This small helical binder is designed against an AfsR/SARP family transcriptional regulator from Micromonosporaceae; the target chain may be one domain of the full protein. Every structure and every outcome below is a prediction model's opinion of the interface, not something measured at the bench.

Target sequence: MTVQFRVLGPPEVVRNGRVVPLGGPKQQALLALFLLRPNRFVAAGWLVDALWDARPPASAQTTLRTYVAGLRRAVEPQRSHREPARVLRSHPRGYELRVDADAVDADGVLGG

Starting binder sequence: SLSEDELQSLPLNVNKKKLEVYIEKLEETKDPKKIKKYTKIINALIKSEDNVDPSRPRAKEYKKLVKKAKKLLKKLQ

Predicted complex (target, then binder):
């Protein structure tokens, strides 16, 4: 299974030649933020600040976790629940999107 | 269904963070291939956000950042 990312227009996950739906604008923005710092730790607070500007709702952290879970399913749909996440990893207080050079460049993508 | 207006509702701070990161990357590198790549990205970001509504949160901060980016790009030409 191959997964690719597009970043010069609206951010997209492409799996097996098909665009995977990510949901609404904030879910799409979440992918773009991870692709901004690929292969690096990204703090949950940094993501909340970016996604909700100065006015995050009380549910922001829970909503972020839901968005991350959805994105994880898009990039690793066949991962066993017994295996650690390989592409979108969780850390204390943050996340890391692991991207191979080949996986990022469907449209001349930025790379890390 | 999502319209162009709904897609344009994304927080300005997302685009501000993108521009901040690529300005930093451009300032740090001497690799000609990376300089060309980051310049292209920064120009695309500046162009897509030239019409920022000044009533949006952080519009002033974004405008200052765009001015910084344009100044950096002129120095490289």
């Amino acid at each position: 299974m191959t997964v690719q990312f597009r970043v010069l227009g609206p951010p997209e996950v492409v799996r097996n030649g098909r665009v995977v739906p990510l949901g609404g604008p904030k879910q799409q923005a979440l992918l773009a933020l991870f692709l901004l710092r690929p292969n690096r730790f990204v703090a949950a607070g940094w993501l909340v600040d970016a996604l909700w500007d100065a006015r995050p709702p009380a549910s922001a952290q829970t909503t972020l976790r839901t968005y991350v879970a959805g994105l994880r399913r898009a990039v690793e749909p066949q991962r066993s629940h017994r295996e650690p996440a390989r592409v979108l990893r969780s850390h204390p207080r943050g996340y890391e999107l692991r991207v191979d050079a080949d996986a990022v460049d469907a449209d001349g993508v930025l790379g890390g | 269904s999502l319209s162009e207006d709904e897609l344009q509702s994304l927080p300005l701070n997302v685009n501000k963070k993108k521009l901040e990161v690529y300005i930093e990357k451009l300032e740090e590198t001497k690799d000609p291939k990376k300089i060309k790549k980051y310049t292209k990205i920064i120009n695309a970001l500046i162009k897509s956000e030239d019409n920022v509504d000044p009533s949006r949160p952080r519009a002033k901060e974004y405008k200052k950042l765009v001015k910084k980016a344009k100044k950096l790009l002129k120095k490289l030409q």

The starting design lays its first helix across the target. Near the front of that helix, the binder's L10 rests against the target's P25 and A29, and P11 meets L51. In the middle, N13 hydrogen-bonds with D49 and D53 and V14 sits on A50, while K17 reaches W46 and A50 and forms a salt bridge with D49. Further along, K18, V21 and Y22 cover the target's L36. From a loop, the binder's R58 adds a second salt bridge to D49. The site is thus a mix of greasy patches and acidic residues. Each trial below changes the working design, the best version so far, and is judged against it.

The binder's I41 lies in the second helix and has no lasting contact with the target. True or false: I41F would boost the binder's affinity for the target.

Prediction: False; affinity stays about level. F41 now reaches the target's V7 and L8, but K17 loses its packing against D49. The larger aromatic ring probably finds a greasy neighbor without adding anything decisive. The working design stays as it is.

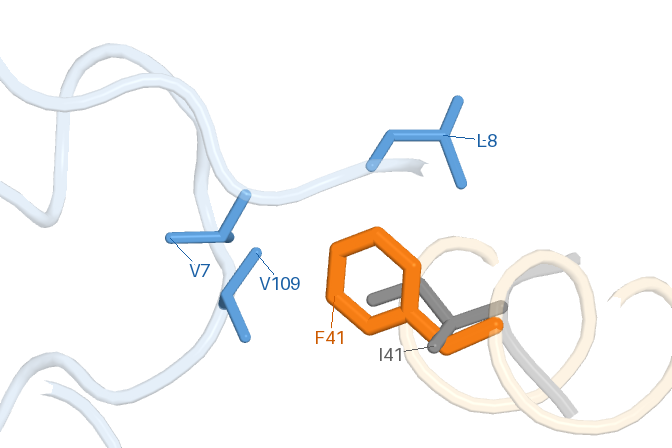
Close-up of I41F, with the old side chain gray, the new one orange and the target's V7, L8 and V109 blue. These views use one predicted model apiece and draw its polar contacts as dashes; the text follows the consensus of the predictions, so the two can differ.

The binder's K17, mid-helix, touches the target's W46, D49 and A50 and pairs its positive charge with D49. Could you be kind and say whether after K17M the binder attaches to the target better than before?

Prediction: No, it attaches less well. The model no longer settles on a placement for the binder, so there are no new contacts to read. Methionine is long and greasy but uncharged, so the likely loss is the salt bridge to D49. K17 remains.

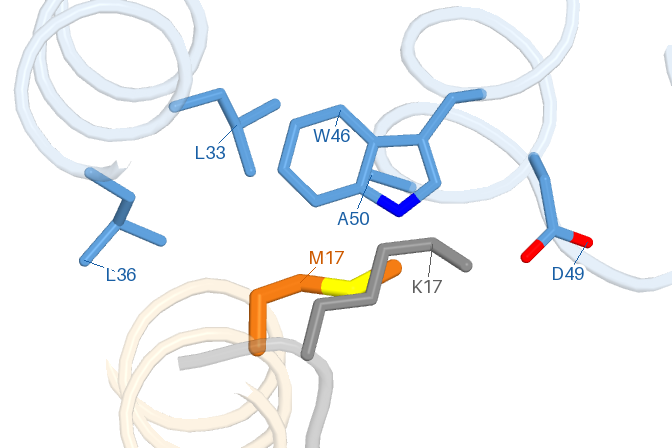
Close-up of K17M with the target's L33, L36, W46, D49 and A50.

The next trial changes four contact residues at once. On the binder, L10 covers the target's P25 and A29, P11 meets L51, V21 covers L36, and R58 pairs with D49. What happens to binding of the target when the binder carries L10I+P11F+V21A+R58D?

Prediction: Binding probably deteriorates, and by a wide margin. No reliable pose emerges. D58 would place a negative charge where R58 faced the acidic D49, a plausible source of repulsion, though the trial cannot separate the four mutations. None is kept.

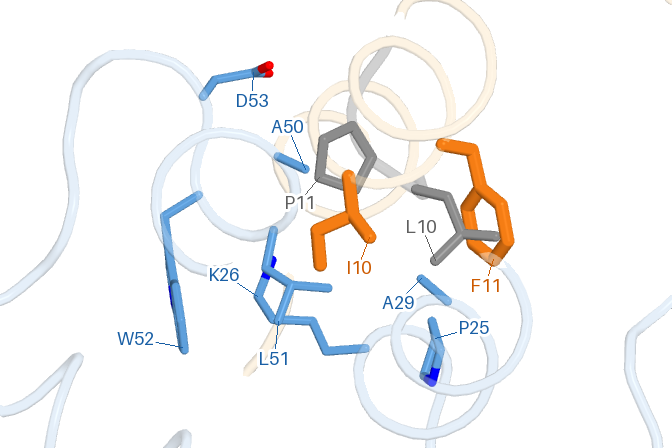
Close-up of L10I and P11F, the variant laid onto the earlier design's pose, with the target's P25, K26, A29, A50, L51, W52 and D53.

Two neighbors along the first helix change together. The binder's N13 hydrogen-bonds with the target's D49 and D53 and rests on A50; K17 holds D49 by charge and touches W46 and A50. True or false: N13H+K17E strengthens binding to the target.

Prediction: False; binding probably gets weaker, though this call is less certain. The binder shifts. H13 keeps only A50, while E17 leaves D49, forms a salt bridge with the target's R37 and touches L36 and W46. The new charge pair perhaps fails to repay the lost bonds to the acids. The working design is unchanged.

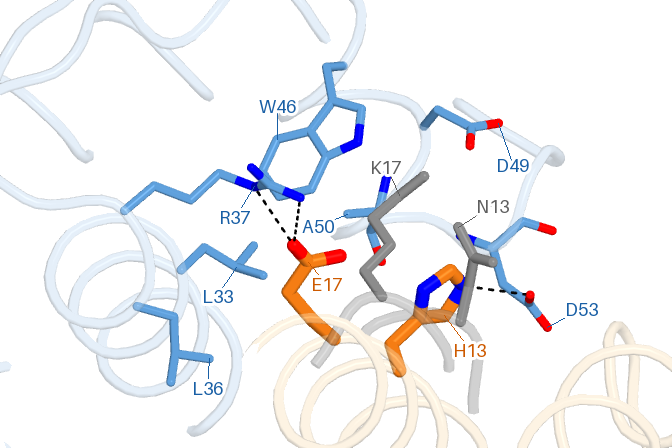
Close-up of N13H and K17E with the target's L33, L36, R37, W46, D49, A50 and D53.

The binder's L10 rests on the target's P25 and A29. Say what L10I alone does to the interaction with the target.

Prediction: Nothing notable; the interaction holds. The binder shifts a little, and I10 keeps P25 but gives up A29. Meanwhile L2 comes to rest on P25, and the backbone of L12 hydrogen-bonds with D53. Isoleucine is as greasy as leucine, which may be why the swap is tolerated. L10 stays in the working design.

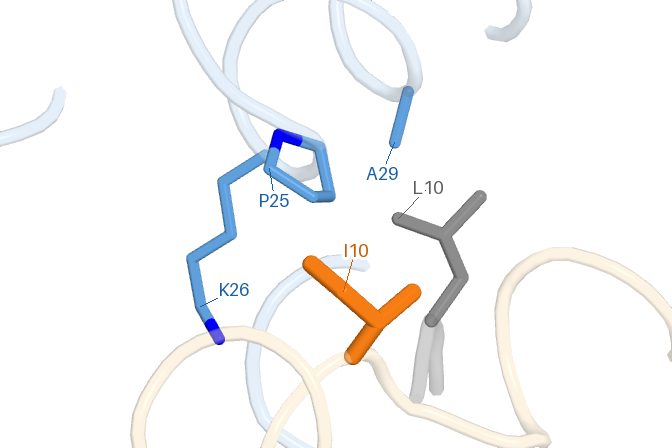
Close-up of L10I with the target's P25, K26 and A29.

The binder's R58, in a loop, forms a salt bridge with the target's D49. True or false: R58H would boost the binder's affinity for the target.

Prediction: False; affinity stays about level. H58 trades the salt bridge for a hydrogen bond to D53, and N13 loses its contact with A50. A polar ring can still serve an acidic neighbor, which perhaps offsets the loss. R58 stays.

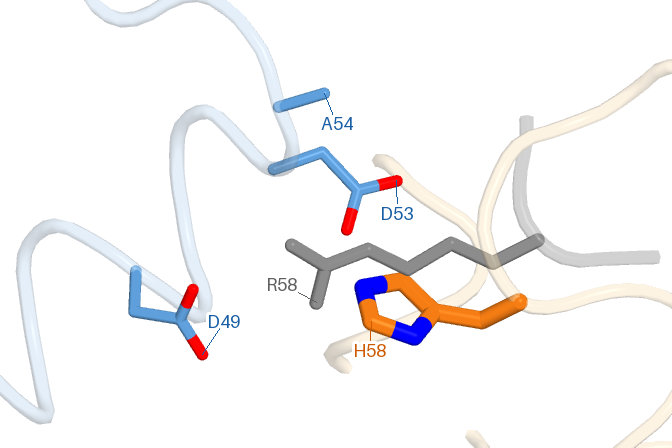
Close-up of R58H with the target's D49, D53 and A54.

Another four mutations fall along the first helix. The binder's L10 sits on the target's P25 and A29, N13 bonds with D49 and D53, E24 comes only loosely near R37, and K25 grazes L36. Could you be kind and say whether after L10F+N13P+E24P+K25Q the binder attaches to the target better than before?

Prediction: No, it attaches less well. The model cannot place this variant with confidence. Proline disrupts helices, and two of them here may disturb the helix that carries most of the interface, but the mutations are not tested apart. All are dropped.

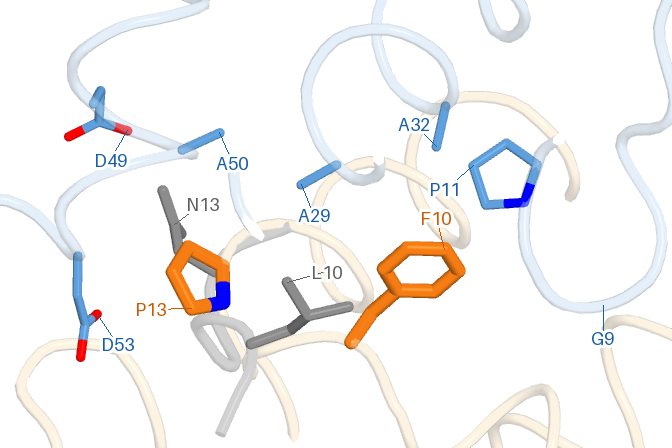
Close-up of L10F and N13P with the target's G9, P11, A29, A32, D49, A50 and D53.

Two positions outside the first helix come next. The binder's Y38, in the second helix, has no lasting target contact, and P57, in the loop, only skims the target's D53. What happens to binding of the target when the binder carries Y38A+P57K?

Prediction: Binding probably improves. A38 still touches nothing on the target, and K57 lies loosely by A54. The binder shifts so that L2 meets P25 and K26 and L10 gains L51, while N13 loses its bonds to D49. These exchanges do not clearly explain the gain, nor which mutation brings it. Both join the working design.

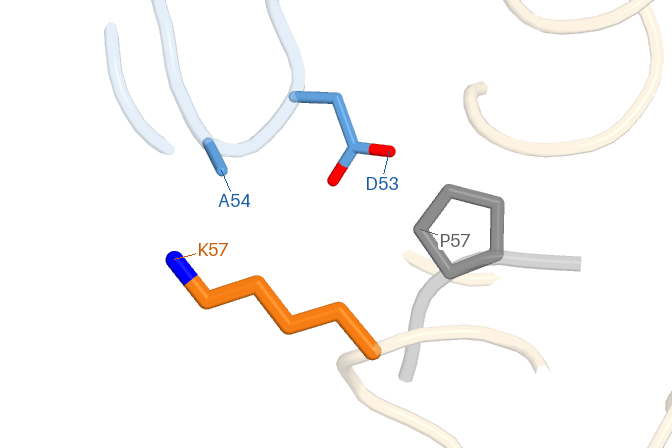
Close-up of P57K with the target's D53 and A54.

In this updated working design, the binder's E6 lies loosely near the target's K26 and W52, K18 covers L36, Y22 covers L36 and V109, and R56 forms a salt bridge with D53. True or false: E6D+K18Y+Y22L+R56Y strengthens binding to the target.

Prediction: False; binding gets much weaker. No dependable pose remains. Tyrosine at 56 cannot replace arginine's positive charge beside D53, which may contribute, but the blame cannot be divided among the four. The working design keeps its own residues.

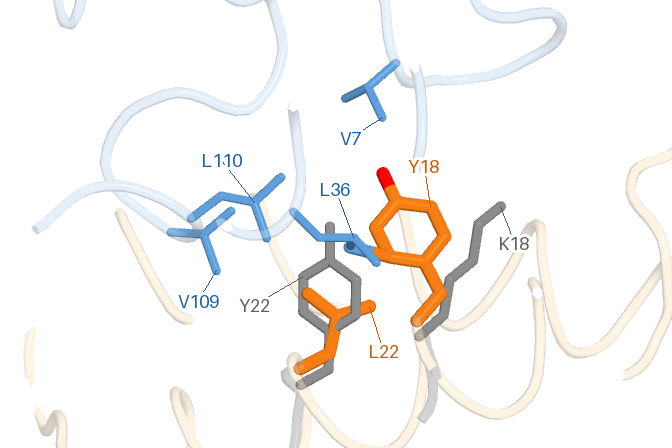
Close-up of K18Y and Y22L with the target's V7, L36, V109 and L110.

The binder's E6 lies near the target's K26 and W52, S9 touches D53, K17 pairs with D49 and rests on L33, W46 and A50, and R58 also binds D49 by charge and hydrogen bond. Say what E6Y+S9D+K17L+R58S does to the interaction with the target.

Prediction: It loosens the interaction. The binder moves: Y6 contacts the target's G9, P10 and P11 and bonds to the backbone of L8 and G9, D9 meets P25, L17 covers L36 and W46, and S58 bonds to D53. Both salt bridges to D49 are gone, a likely cost within this combined change. Nothing carries over.

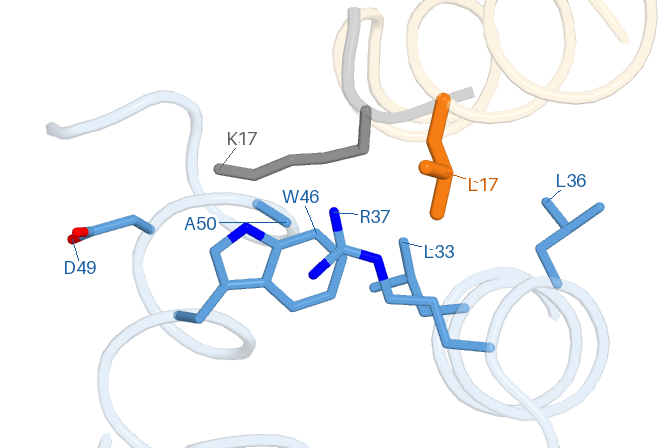
Close-up of K17L with the target's L33, L36, R37, W46, D49 and A50.

The binder's V21, toward the later part of the first helix, rests on the target's L36. True or false: V21H would boost the binder's affinity for the target.

Prediction: False; affinity goes down sharply. H21 still lies against L36, but the binder shifts, and L2 loses P25 and K26 while V14 gains L33. Histidine is more polar than valine and probably suits a greasy leucine less well. V21 is retained.

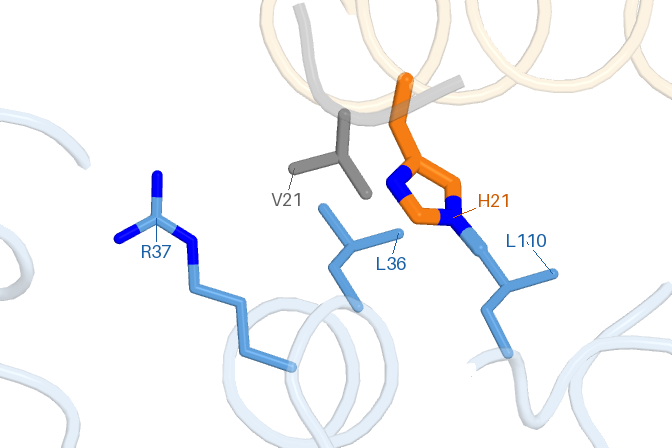
Close-up of V21H with the target's L36, R37 and L110.

The binder's A44 sits in the second helix, without lasting contact with the target. Could you be kind and say whether after A44E the binder attaches to the target better than before?

Prediction: Yes, it attaches better. E44 itself touches nothing on the target. Elsewhere, K17 packs against D49 again, V21 reaches W46, and E24 forms a salt bridge with R37. Any benefit is therefore indirect, and the contacts do not show how it arises. A44E joins the working design.

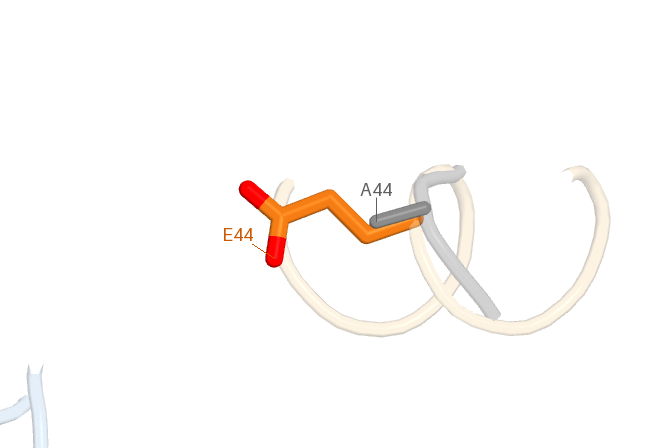
Close-up of A44E, where no target residue is close enough to be drawn.

The binder's E6, near the start of the first helix, now forms a salt bridge with the target's K26. What happens to binding of the target when the binder carries E6Q?

Prediction: Binding probably deteriorates. Q6 only grazes W52, and V21 loses W46, although K57 gains A54. Glutamine is similar in size to glutamate but has no charge, so the missing salt bridge to K26 is the likely reason. E6 stays.

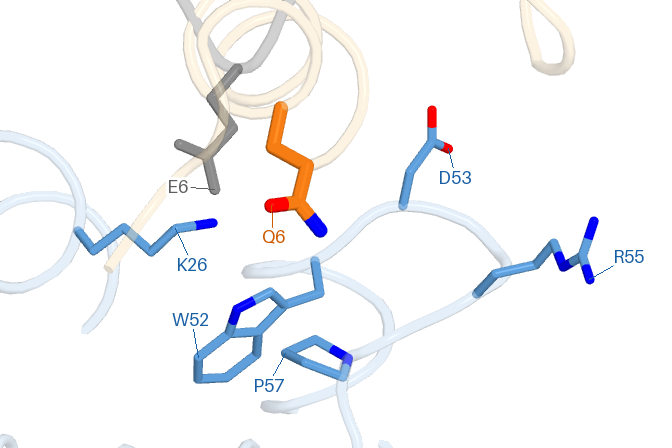
Close-up of E6Q with the target's K26, W52, D53, R55 and P57.

The binder's L10 now covers the target's P25, K26, A29 and L51. K17 touches L33, W46 and A50 and pairs with D49, as does R58, while K33 has no lasting contact. True or false: L10K+K17E+K33P+R58S strengthens binding to the target.

Prediction: False; binding gets much weaker. The model offers no trustworthy placement. Two positive charges facing D49 are removed, and one becomes negative, which probably hurts; the separate effects stay unknown. The working design is untouched.

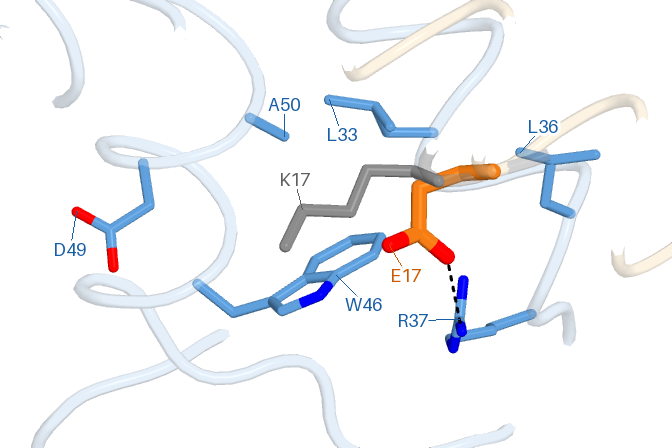
Close-up of K17E with the target's L33, L36, R37, W46, D49 and A50.

The binder's V21 now rests on the target's L36, R37 and W46, while A38 makes no lasting contact. Say what V21H+A38Y does to the interaction with the target.

Prediction: It loosens the interaction considerably. H21 holds L36, bonding to its backbone as well, but loses R37 and W46. Y38 touches nothing on the target. K17 also loses its packing on D49. As before, a polar ring is probably a poor match for this greasy spot, though Y38 could contribute too. Neither mutation is adopted.

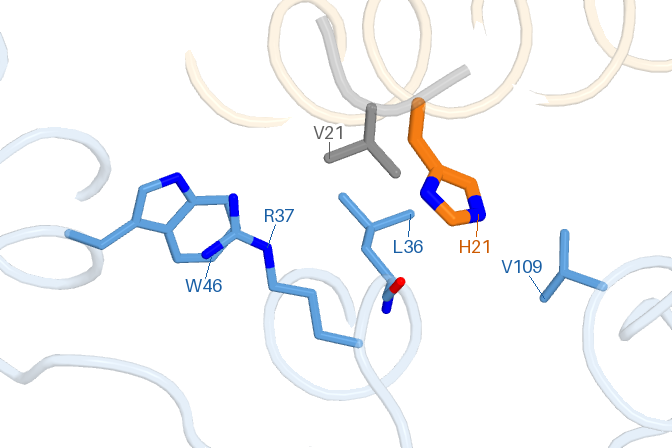
Close-up of V21H with the target's L36, R37, W46 and V109.

On the binder, L10 covers the target's P25, K26, A29 and L51, K17 pairs with D49 amid L33, W46 and A50, K25 passes near L36, and K57 skims D53. True or false: L10N+K17S+K25R+K57G would boost the binder's affinity for the target.

Prediction: False; affinity goes down by a large amount. Again no stable arrangement is found. Serine is too short and uncharged to stand in for K17, and asparagine is less greasy than leucine; either may matter, but the trial isolates neither. The old residues remain.

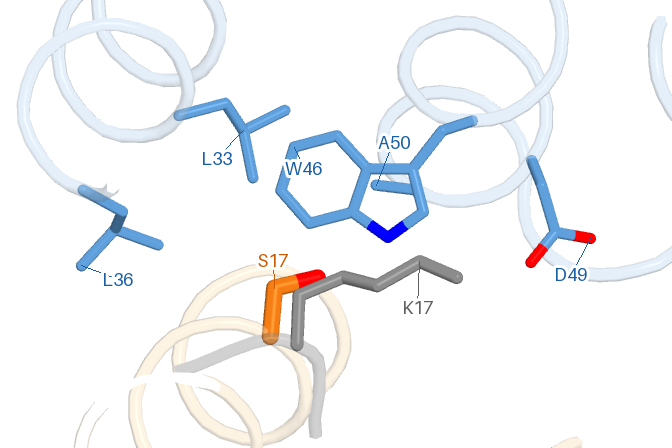
Close-up of K17S with the target's L33, L36, W46, D49 and A50.

The binder's S9 lies beside the target's D53, K17 pairs with D49 and touches L33, W46 and A50, K18 covers L36, and K25 passes near L36. Could you be kind and say whether after S9L+K17I+K18A+K25A the binder attaches to the target better than before?

Prediction: No, it attaches far less well. In a shifted pose, L9 meets P25 and I17 covers L36 and W46, while A18 and A25 make only loose contacts. R56 gains a salt bridge with D53, but L10 loses L51. Isoleucine cannot keep K17's charge pairing with D49, a likely part of the loss. All four are set aside.

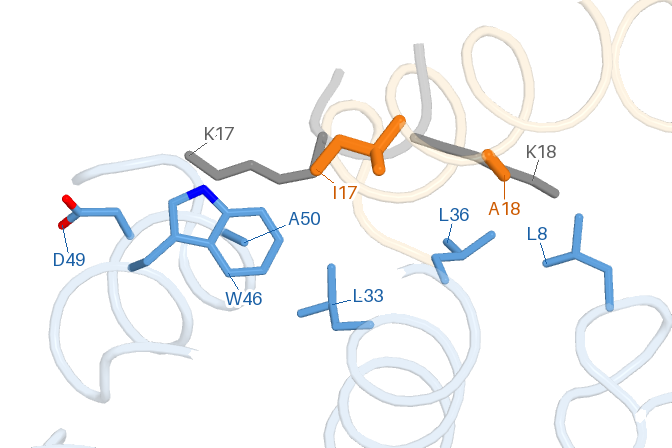
Close-up of K17I and K18A with the target's L8, L33, L36, W46, D49 and A50.

On the binder, P11, A38 and E49 have no lasting target contact, and K57 skims the target's D53. What happens to binding of the target when the binder carries P11N+A38Y+E49F+K57P?

Prediction: Binding probably improves. N11, Y38 and F49 still touch nothing on the target, and P57 lies loosely by D53 and A54. Elsewhere, L7 gains P25 and S9 hydrogen-bonds with D53, though V21 loses W46. The new contacts may help, but no single mutation can take the credit. All four join the working design, returning positions 38 and 57 to their starting residues.

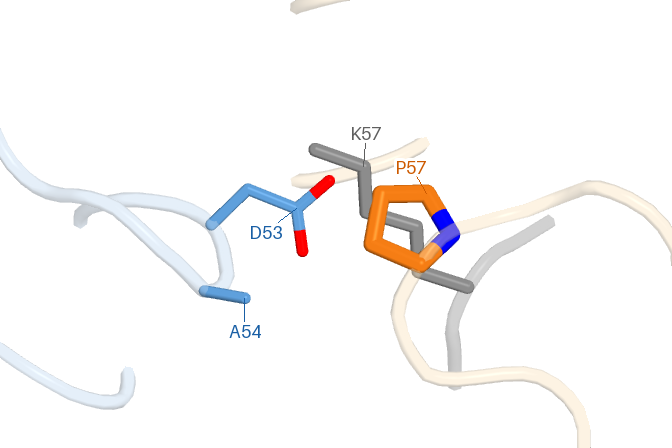
Close-up of K57P with the target's D53 and A54.

The binder's L10 covers the target's P25, K26, A29 and L51. R58 forms salt bridges with D49 and D53, bonds to the backbone of D49 and rests on A54. True or false: L10V+R58Q strengthens binding to the target.

Prediction: False; binding gets much weaker. V10 keeps only K26, and Q58 has no lasting contact. K17 loses its packing on D49 as well. The smaller valine and the uncharged glutamine probably each give something up, but their shares are unknown. Both are rejected.

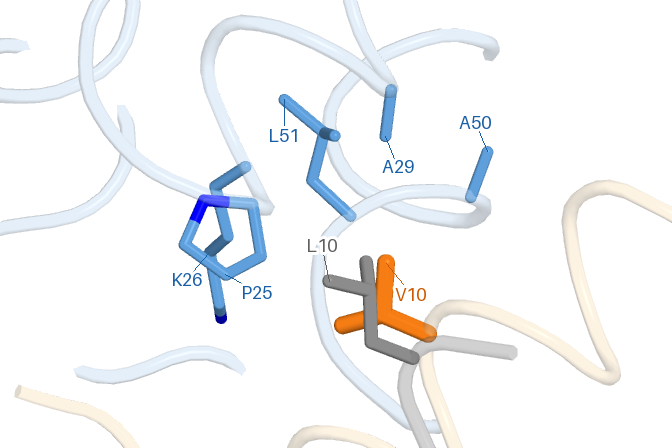
Close-up of L10V with the target's P25, K26, A29, A50 and L51.

The overall best is therefore the working design that carries P11N+A44E+E49F relative to the start. It is predicted to bind far better than the starting design, with a confidently modelled interface.

Final binder sequence: SLSEDELQSLNLNVNKKKLEVYIEKLEETKDPKKIKKYTKIINELIKSFDNVDPSRPRAKEYKKLVKKAKKLLKKLQ

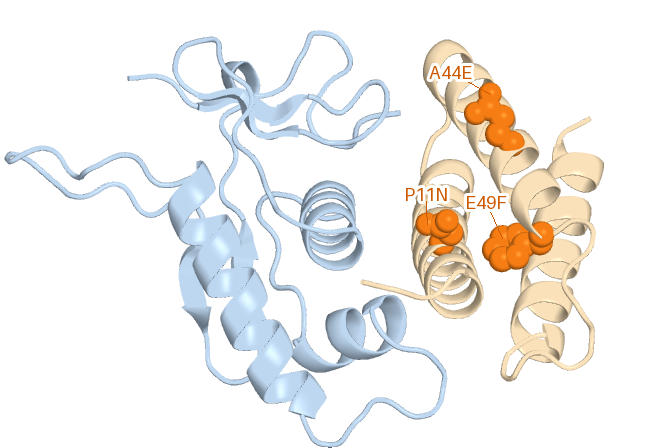
The whole final complex, target pale blue and binder pale orange, with the side chains that differ from the start as orange spheres.

What does this target want from a binder? The predictions favor a first helix that is greasy where it meets P25, A29, L51 and L36, and positively charged where it meets D49. At binder position 10, leucine looks best placed; isoleucine alone holds level in the starting design, while phenylalanine, lysine, asparagine and valine appear only in losing combinations. Position 17 favors lysine, whose length and charge serve W46 and D49 together: methionine alone does worse, and every other replacement sits in a losing combination.

Position 21 favors valine, since histidine alone costs a great deal. Position 6 favors glutamate, whose charge can meet the target's K26. Position 58 favors arginine near D49 and D53, although histidine alone is tolerated in the starting design. S9 and N13 both hydrogen-bond with D53 in the final model, and K18 covers L36; their replacements lose only in company, so those preferences are less certain.

Residues away from the target matter too: A44E is predicted to help without touching it. The parts played by P11N and E49F remain unseparated, and positions 38 and 57 give no settled preference. What the predictions advise against is removing positive charge opposite D49, putting a polar ring against L36 and, more tentatively, placing proline within the binding helix.